# Editing an antibody Fv against a Pseudonocardiaceae zinc-finger protein

The surface covered by the antibody comprised a tryptophan-bearing loop, the helix after it and a few neighbouring residues. It belonged to a zinc-finger domain-containing protein from Pseudonocardiaceae. All structures and binding outcomes were computed, and none was measured.

Target: MGPFRWQQAEGRRHAYHVEKTATPHPGIAFAALCGAEVTPEERDFIELSGWWHDPTCWSCDREWRVRAGFPDHDIPPLPKA

Starting Fv: VH: QVQLQQPGTDLVKPGASVKLSCKASGYIPDDNEFHWVKQRPGQGLEWIGNINPLSGKVNQNEKFKNKATLTVDKSSSTAYMHLSSLTSEDSAVYYCAIGLGQYIYWGQGTTLTVSS VL: DIVMTQSQKFMSTSVGDRVSVTCKASQNVGNSLAWYQQKPGQSPKALIYSASYRLSGVPDRFTGSGSGTDFTLTISDVQSEDLTEYFCEQSNQNPPTFGGGTKLEIK

A model of the two together, with the target as the first chain:
């Protein structure tokens, strides 16, 4: 149902599709929903209980919401200009 | 819109147990964690723990290890926190919260009063 | 546990002023620091995460700065609705912990 996961990499939280992306590992790039290829480091795999380690990638959040089927009013509008 | 619904108040006797609920409504993917936070007047906020409704995994503050038990009912999108052996120190407002992408959604809080 | 200290419990300010709320961590938390606003009778509202990143919908008069152990939330051009309570939270290691709060009040 929700085949998306979040992974910290390169100073941001990025989303990826579990079935289309190999499980992220330190030092190995993965394709994020925003279209970037990002490479996590070992620090990005420290399991913490907080919800805000690094900034959420805005493009990943929007793309995740689109693909996960959020109602239009829960999808951030594209930035102006 | 995503909303978290909590009962407004609960009154219990010392030594009893209580089960607090947090019902999510709106569109919520099933892999988002429910968090619980305690707030006592003048003592600020304390993170109690979280539970992932997809995996069932619980992360919990050691301080609450023997006090709080977190569960979730996926079919009703409802998170629960069971508090045992209640004392006056457990009188507080208890919030649930959920992170969805870049946003955090909070319940209105349940005010628990433990009184003899 | 990491202790988060907000040394001033109360701060007096006026509408239109610039005020800075400080938060100190007992050990290095990197940038894993969030700021919350809480109005009386309401749940907390997240303003800033990762020390300096403003959440969507938060006015740009709120800015966060600092890293490591010393952090500041600055409110420029204070509005009447800003005269409420602010908390910091670290999430660098378990358990996440909160500061004791700073209440902004009318001078």
């Amino acid at each position: 149902m929700g085949p998306f996961r979040w992974q910290q990499a390169e100073g941001r939280r990025h989303a990826y599709h579990v079935e289309k992306t190999a499980t992220p590992h330190p030092g190995i790039a993965f394709a994020a929903l925003c279209g970037a290829e990002v490479t996590p480091e070992e620090r990005d795999f420290i399991e913490l209980s907080g919800w805000w380690h690094d900034p959420t990638c805005w493009s990943c959040d929007r793309e995740w919401r689109v693909r996960a089927g959020f109602p239009d009013h829960d999808i951030p509008p594209l930035p102006k200009a | 819109q995503v909303q978290l619904q909590q009962p407004g108040t609960d009154l219990v006797k010392p030594g009893a147990s209580v089960k607090l609920s947090c019902k999510a409504s709106g569109y919520i993917p099933d892999d988002n964690e429910f968090h619980w936070v305690k707030q006592r007047p003048g003592q600020g906020l304390e993170w109690i723990g979280n539970i992932n409704p997809l995996s069932g995994k619980v992360n919990q503050n050691e301080k609450f290890k023997n006090k709080a038990t977190l569960t979730v009912d996926k079919s009703s999108s409802t998170a629960y926190m069971h508090l045992s052996s209640l004392t006056s120190e457990d009188s507080a407002v208890y919030y649930c919260a959920i992170g969805l992408g870049q946003y955090i959604y909070w319940g209105q809080g349940t005010t628990l009063t433990v009184s003899s | 546990d990491i202790v988060m200290t907000q040394s001033q419990k109360f701060m007096s300010t006026s509408v239109g002023d610039r005020v800075s709320v400080t938060c100190k961590a007992s050990q290095n938390v990197g940038n894993s620091l969030a700021w919350y606003q809480q109005k009386p009778g309401q749940s907390p509202k997240a303003l800033i995460y990762s020390a300096s990143y403003r959440l969507s919908g938060v006015p740009d008069r709120f800015t966060g700065s600092g890293s490591g152990t010393d952090f500041t939330l600055t409110i420029s051009d204070v509005q009447s609705e800003d005269l409420t309570e602010y908390f910091c939270e670290q999430s660098n290691q378990n358990p996440p912990t909160f500061g004791g709060g700073t209440k902004l009040e009318i001078k």

Residues were numbered sequentially along each chain, rather than by an antibody convention. The starting Fv was the first running best.

## 1. Heavy-chain N59D

With N59D, predicted binding held steady versus the running best. This CDR-H2 asparagine had grazed target E47 and S49, whereas aspartate grazed only S49. So marginal a contact apparently tolerated the added charge. The edit was not kept.

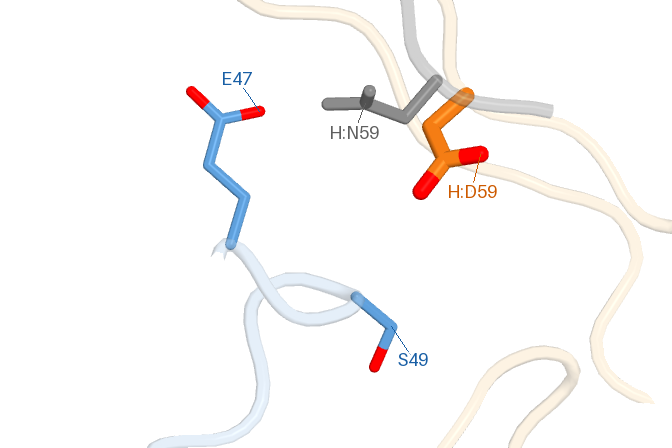
Heavy-chain N59D with target E47 and S49, showing the old side chain in gray, the new in orange and target residues in blue. The close-ups each come from a single predicted structure, whose polar contacts are dashed; some don't hold up in repeat predictions, and the text doesn't count them.

## 2. Heavy-chain Q102R

After Q102R, the binder showed a predicted loss in affinity and was set aside. The CDR-H3 glutamine had rested against target T56 and D61, hydrogen-bonding to the latter. Arginine might have paired with D61, but the complex could not be modelled reliably. The shorter, neutral amide probably fitted better.

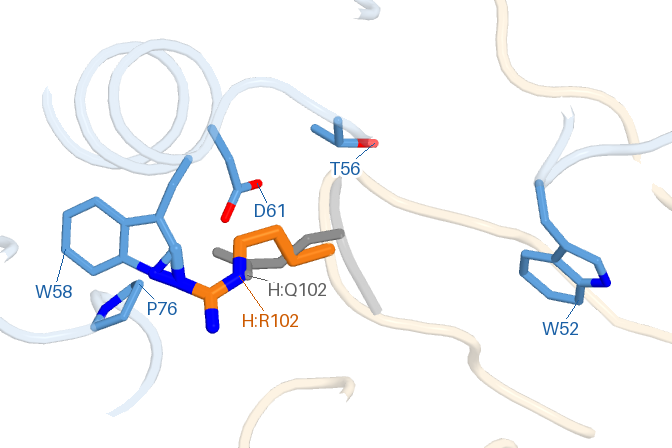
Heavy-chain Q102R with target W52, T56, W58, D61 and P76.

## 3. Light-chain Q93S

Carrying Q93S, the binder was predicted to bind like the running best, which stayed in place. The CDR-L3 glutamine had only brushed target L48, and serine made no consistent contact. Light-chain Y49 also lost contact with target D54. Neither interaction seemed to contribute much.

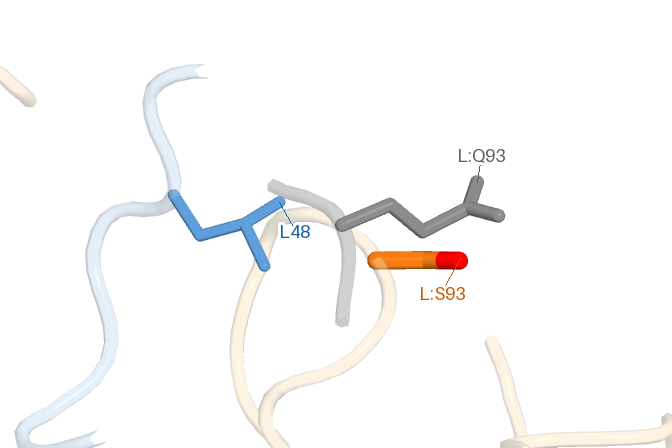
Light-chain Q93S with target L48.

## 4. Heavy-chain H35R

H35R was evaluated next, was predicted to bind more strongly, and became the running best. Both histidine and arginine lay against target W51 at this CDR-H1 position. Heavy-chain D31 gained contact with target R5, while heavy-chain Y27 and P29 lost contacts along target G69 to P71. Arginine's cation may have suited the tryptophan ring, although the contacts alone did not explain the gain.

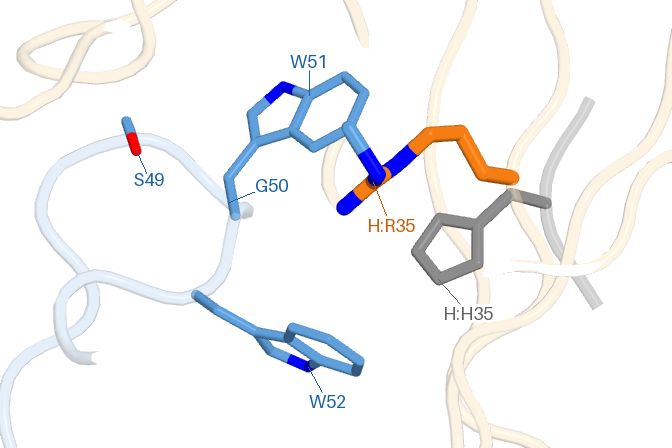
Heavy-chain H35R with target S49, G50, W51 and W52.

## 5. Heavy-chain L54I

Predicted binding under L54I was preserved. In CDR-H2, isoleucine met target M1 as leucine had, suggesting that either hydrophobic shape served. A new hydrogen bond from light-chain S50 to the backbone of target W52 brought no evident benefit, and leucine was retained.

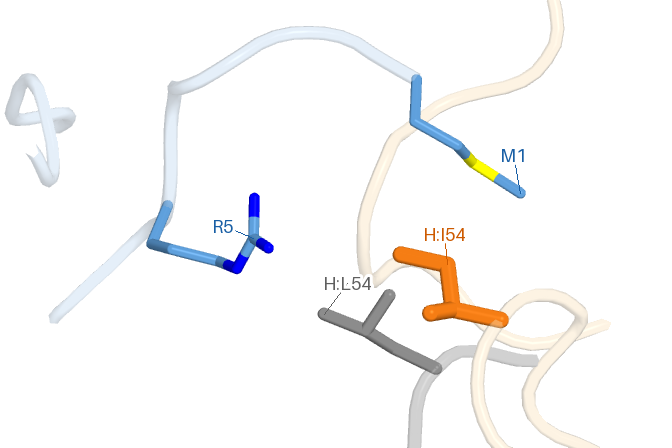
Heavy-chain L54I with target M1 and R5.

## 6. Heavy-chain L100G

L100G made the binder hold the target far less tightly in the prediction, and was discarded. The CDR-H3 leucine had nestled against target W64 while its backbone hydrogen-bonded to target R65. The mutant yielded no dependable binding geometry. Glycine removed a hydrophobic side chain and probably loosened the loop as well.

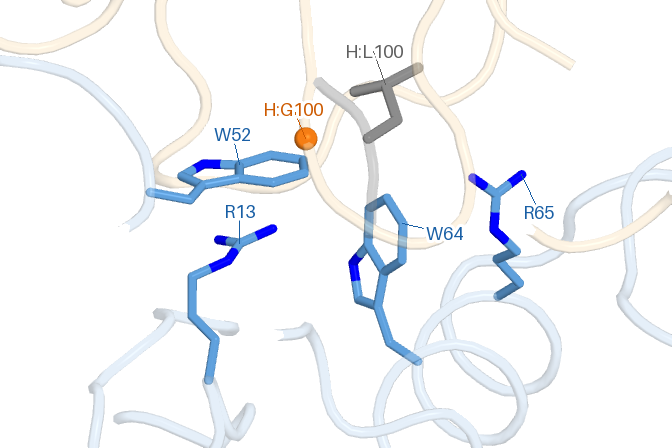
Heavy-chain L100G, overlaid on the earlier design's pose, with target R13, W52, W64 and R65.

## 7. Light-chain S91Y

With S91Y, predicted binding deteriorated, so serine stayed. This small CDR-L3 residue had lightly touched target W51 and H53, whereas tyrosine pressed against W51. The added aromatic contact did not pay off, perhaps because the ring crowded the target loop.

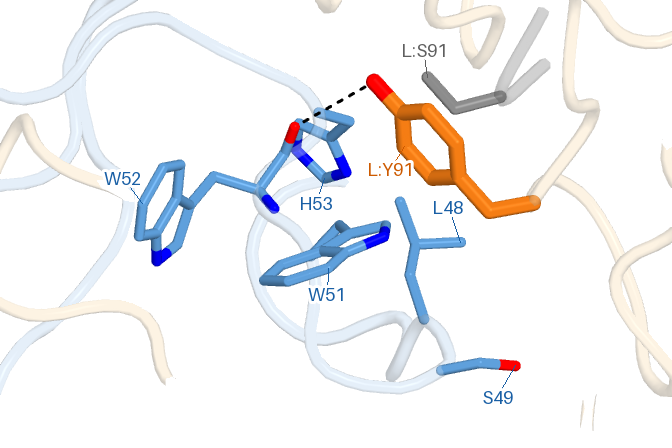
Light-chain S91Y with target L48, S49, W51, W52 and H53.

## 8. Heavy-chain Y103I

After Y103I, expected affinity fell below that of the running best. The CDR-H3 tyrosine had contacted target R65 and P76, but isoleucine kept only P76. Neighbouring heavy-chain Q102 also lost its backbone hydrogen bond to target D61. An aromatic face probably suited R65 better than a branched aliphatic group did. The edit was dropped.

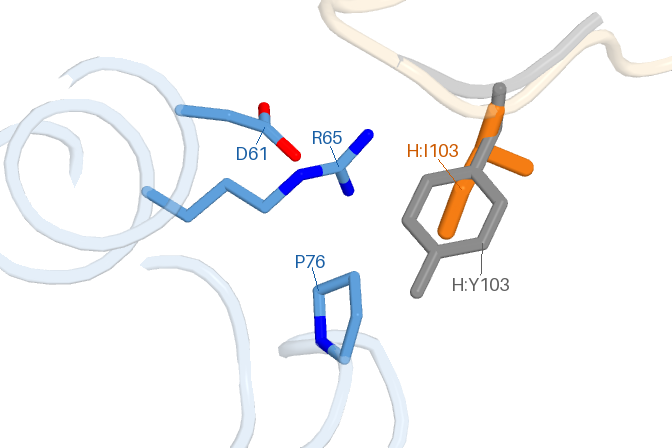
Heavy-chain Y103I with target D61, R65 and P76.

## 9. Heavy-chain Y103R

Carrying Y103R, the binder was predicted to bind worse, and tyrosine was retained. Arginine gave up target R65 and P76 for a salt bridge with target D74, while heavy-chain K57 gained contact with target E47. Both replacements at this position had lost R65, suggesting that the ring's contact there mattered more than a new ion pair.

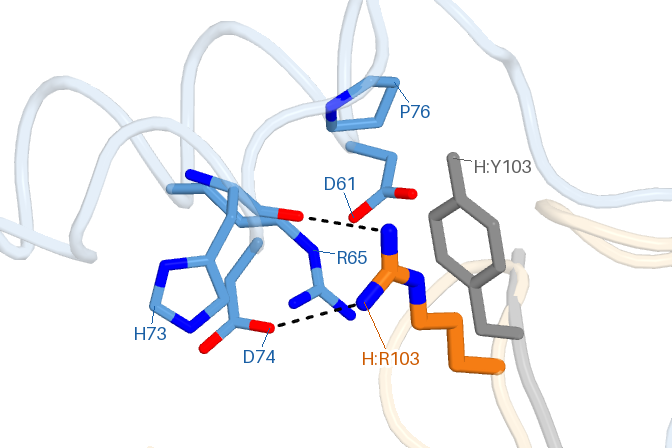
Heavy-chain Y103R with target D61, R65, H73, D74 and P76.

## 10. Heavy-chain G101L

The G101L mutant was predicted to bind far more weakly and was rejected. The backbone of this CDR-H3 glycine had hydrogen-bonded to target R13 and T56. With leucine, no trustworthy placement emerged. Such a close backbone approach probably left no room for a side chain, or required a conformation that favors glycine.

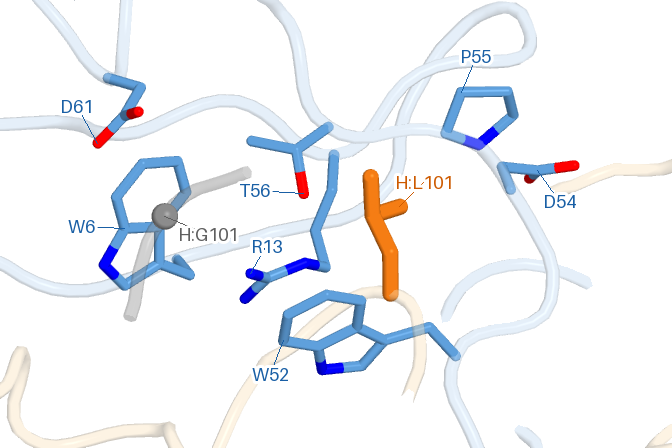
Heavy-chain G101L, overlaid on the earlier design's pose, with target W6, R13, W52, D54, P55, T56 and D61.

## 11. Heavy-chain I104E

Modelled binding under I104E was impaired. The CDR-H3 isoleucine had leaned on target W52, whereas glutamate met W51 instead. Placing a carboxylate among these rings was probably costly, and a new salt bridge between heavy-chain D31 and target R5 did not compensate. Isoleucine stayed.

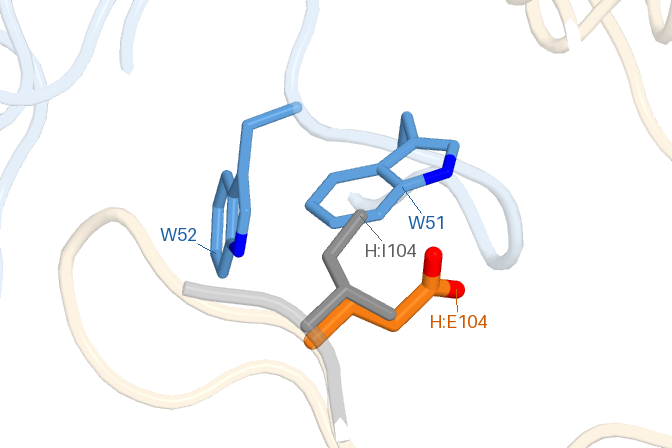
Heavy-chain I104E with target W51 and W52.

## 12. Light-chain Y53F

Y53F left the binder holding the target about as tightly as before in the prediction. Either CDR-L2 ring lay against target P55, so the hydroxyl appeared dispensable. Heavy-chain N59 gained a hydrogen bond to target S49, but the running best was unchanged.

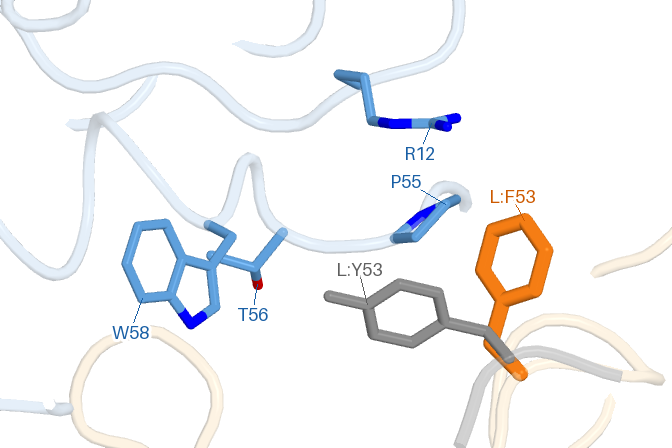
Light-chain Y53F with target R12, P55, T56 and W58.

## 13. Heavy-chain G99R

With G99R, predicted binding improved, and this mutant became the running best. The CDR-H3 glycine had scarcely reached target W52. Arginine lay against target R13 and W51 and hydrogen-bonded to the W51 backbone.

New hydrogen bonds also joined heavy-chain Q1 to target H73, heavy-chain E33 to target W51 and heavy-chain R35 to the target S49 backbone, although light-chain Y49 lost its bond to target T56. The fuller interface apparently outweighed the like charge of nearby R13.

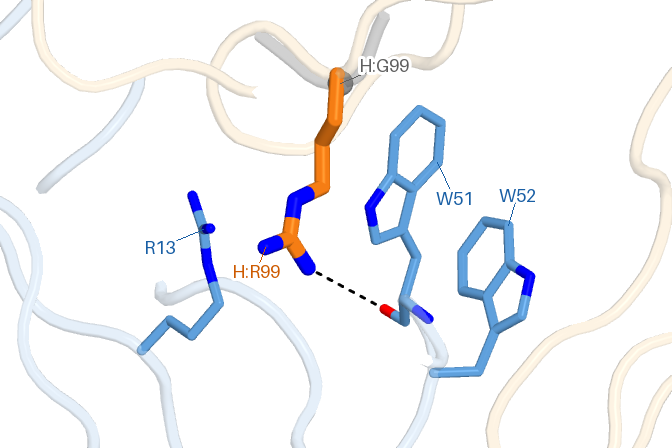
Heavy-chain G99R with target R13, W51 and W52.

## 14. Heavy-chain I98L

After I98L, the binder showed a predicted gain in affinity, and the edit was carried forward. Both CDR-H3 side chains merely skimmed target W51. Heavy-chain L100 gained contact with target F70, while heavy-chain R99 lost its hydrogen bond to the W51 backbone. The benefit was probably indirect, arising from a reseating of the loop.

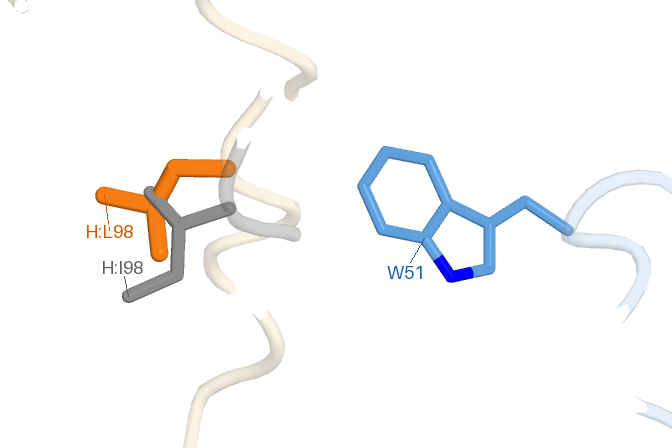
Heavy-chain I98L with target W51.

## 15. Light-chain S50K

Carrying S50K, the binder was expected to bind like the running best, so serine remained. It had made only glancing contacts from CDR-L2 with target W52 through P55. Lysine touched P55 more fully and hydrogen-bonded to the H53 backbone. Light-chain S32 meanwhile lost its packing against H53 and shifted its hydrogen bond from that backbone to the side chain. Gains and losses seemed to cancel.

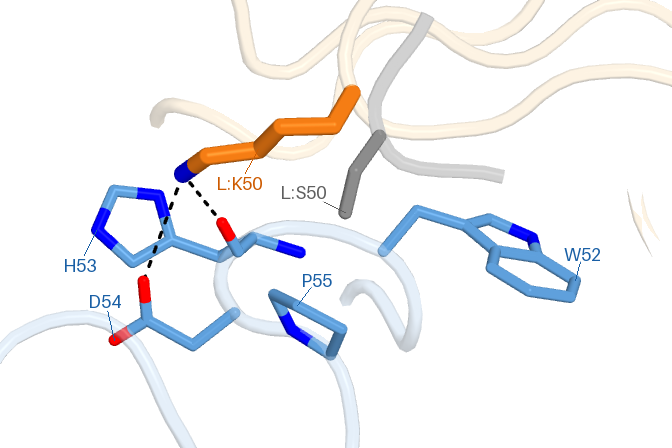
Light-chain S50K with target W52, H53, D54 and P55.

## 16. Light-chain P96R

The P96R mutant was predicted to bind far more weakly and was not kept. The CDR-L3 proline had fitted against target S49 and G50, whereas arginine only grazed L48 through W52. Heavy-chain R35 and W47 lost their contacts with S49, and heavy-chain L54 lost target R5. Despite gains for heavy-chain N59 and light-chain Y49 and Y53, the long, charged side chain apparently unsettled the target loop's fit.

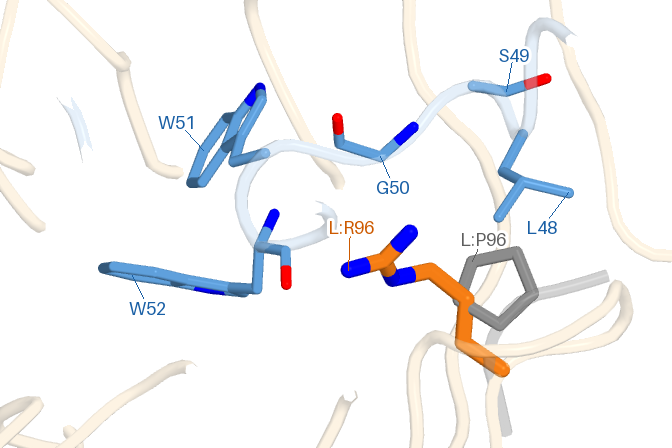
Light-chain P96R with target L48, S49, G50, W51 and W52.

## The resulting design

The overall best carried heavy-chain H35R+I98L+G99R. It was predicted to bind far better than the starting Fv, with a confidently modelled interface.

Final Fv: VH: QVQLQQPGTDLVKPGASVKLSCKASGYIPDDNEFRWVKQRPGQGLEWIGNINPLSGKVNQNEKFKNKATLTVDKSSSTAYMHLSSLTSEDSAVYYCALRLGQYIYWGQGTTLTVSS VL: DIVMTQSQKFMSTSVGDRVSVTCKASQNVGNSLAWYQQKPGQSPKALIYSASYRLSGVPDRFTGSGSGTDFTLTISDVQSEDLTEYFCEQSNQNPPTFGGGTKLEIK

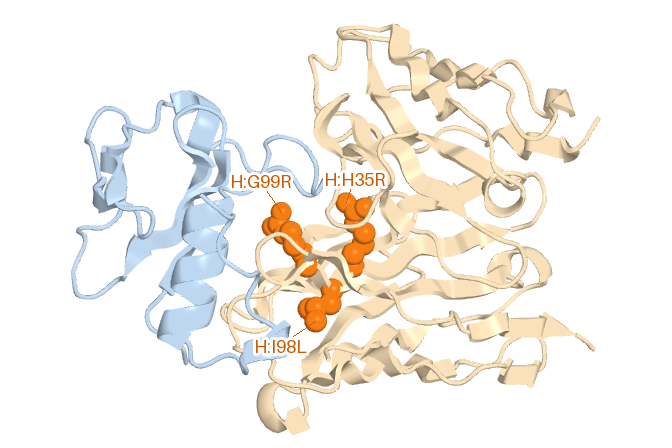
The final complex, with the target in pale blue, the binder in pale orange and side chains differing from the start as orange spheres.

## What the predictions favored

The target loop around S49 to W52 was central to the interface. Beside W51, the predictions favored arginines at heavy-chain 35 and 99, with leucine at 98 in a supporting role. Target W52 suited hydrophobic heavy-chain I104 and also hydrogen-bonded to light-chain Y36 and E89. Compact light-chain S91 and P96 accommodated this loop better than the bulkier replacements tried.

Along the target helix, the preferred heavy-chain partners were hydrophobic L100 against W64, the amide of Q102 at D61 and aromatic Y103 against R65. Between them, side-chain-free G101 brought the backbone close to target R13.

Heavy-chain 54 and 59 and light-chain 50, 53 and 93 tolerated the edits tried without predicted gain. The changes to avoid were stripping heavy-chain L100, enlarging heavy-chain G101 or light-chain S91 and P96, putting charge at heavy-chain 102 or 104, and giving up the ring at heavy-chain 103, even for a salt bridge.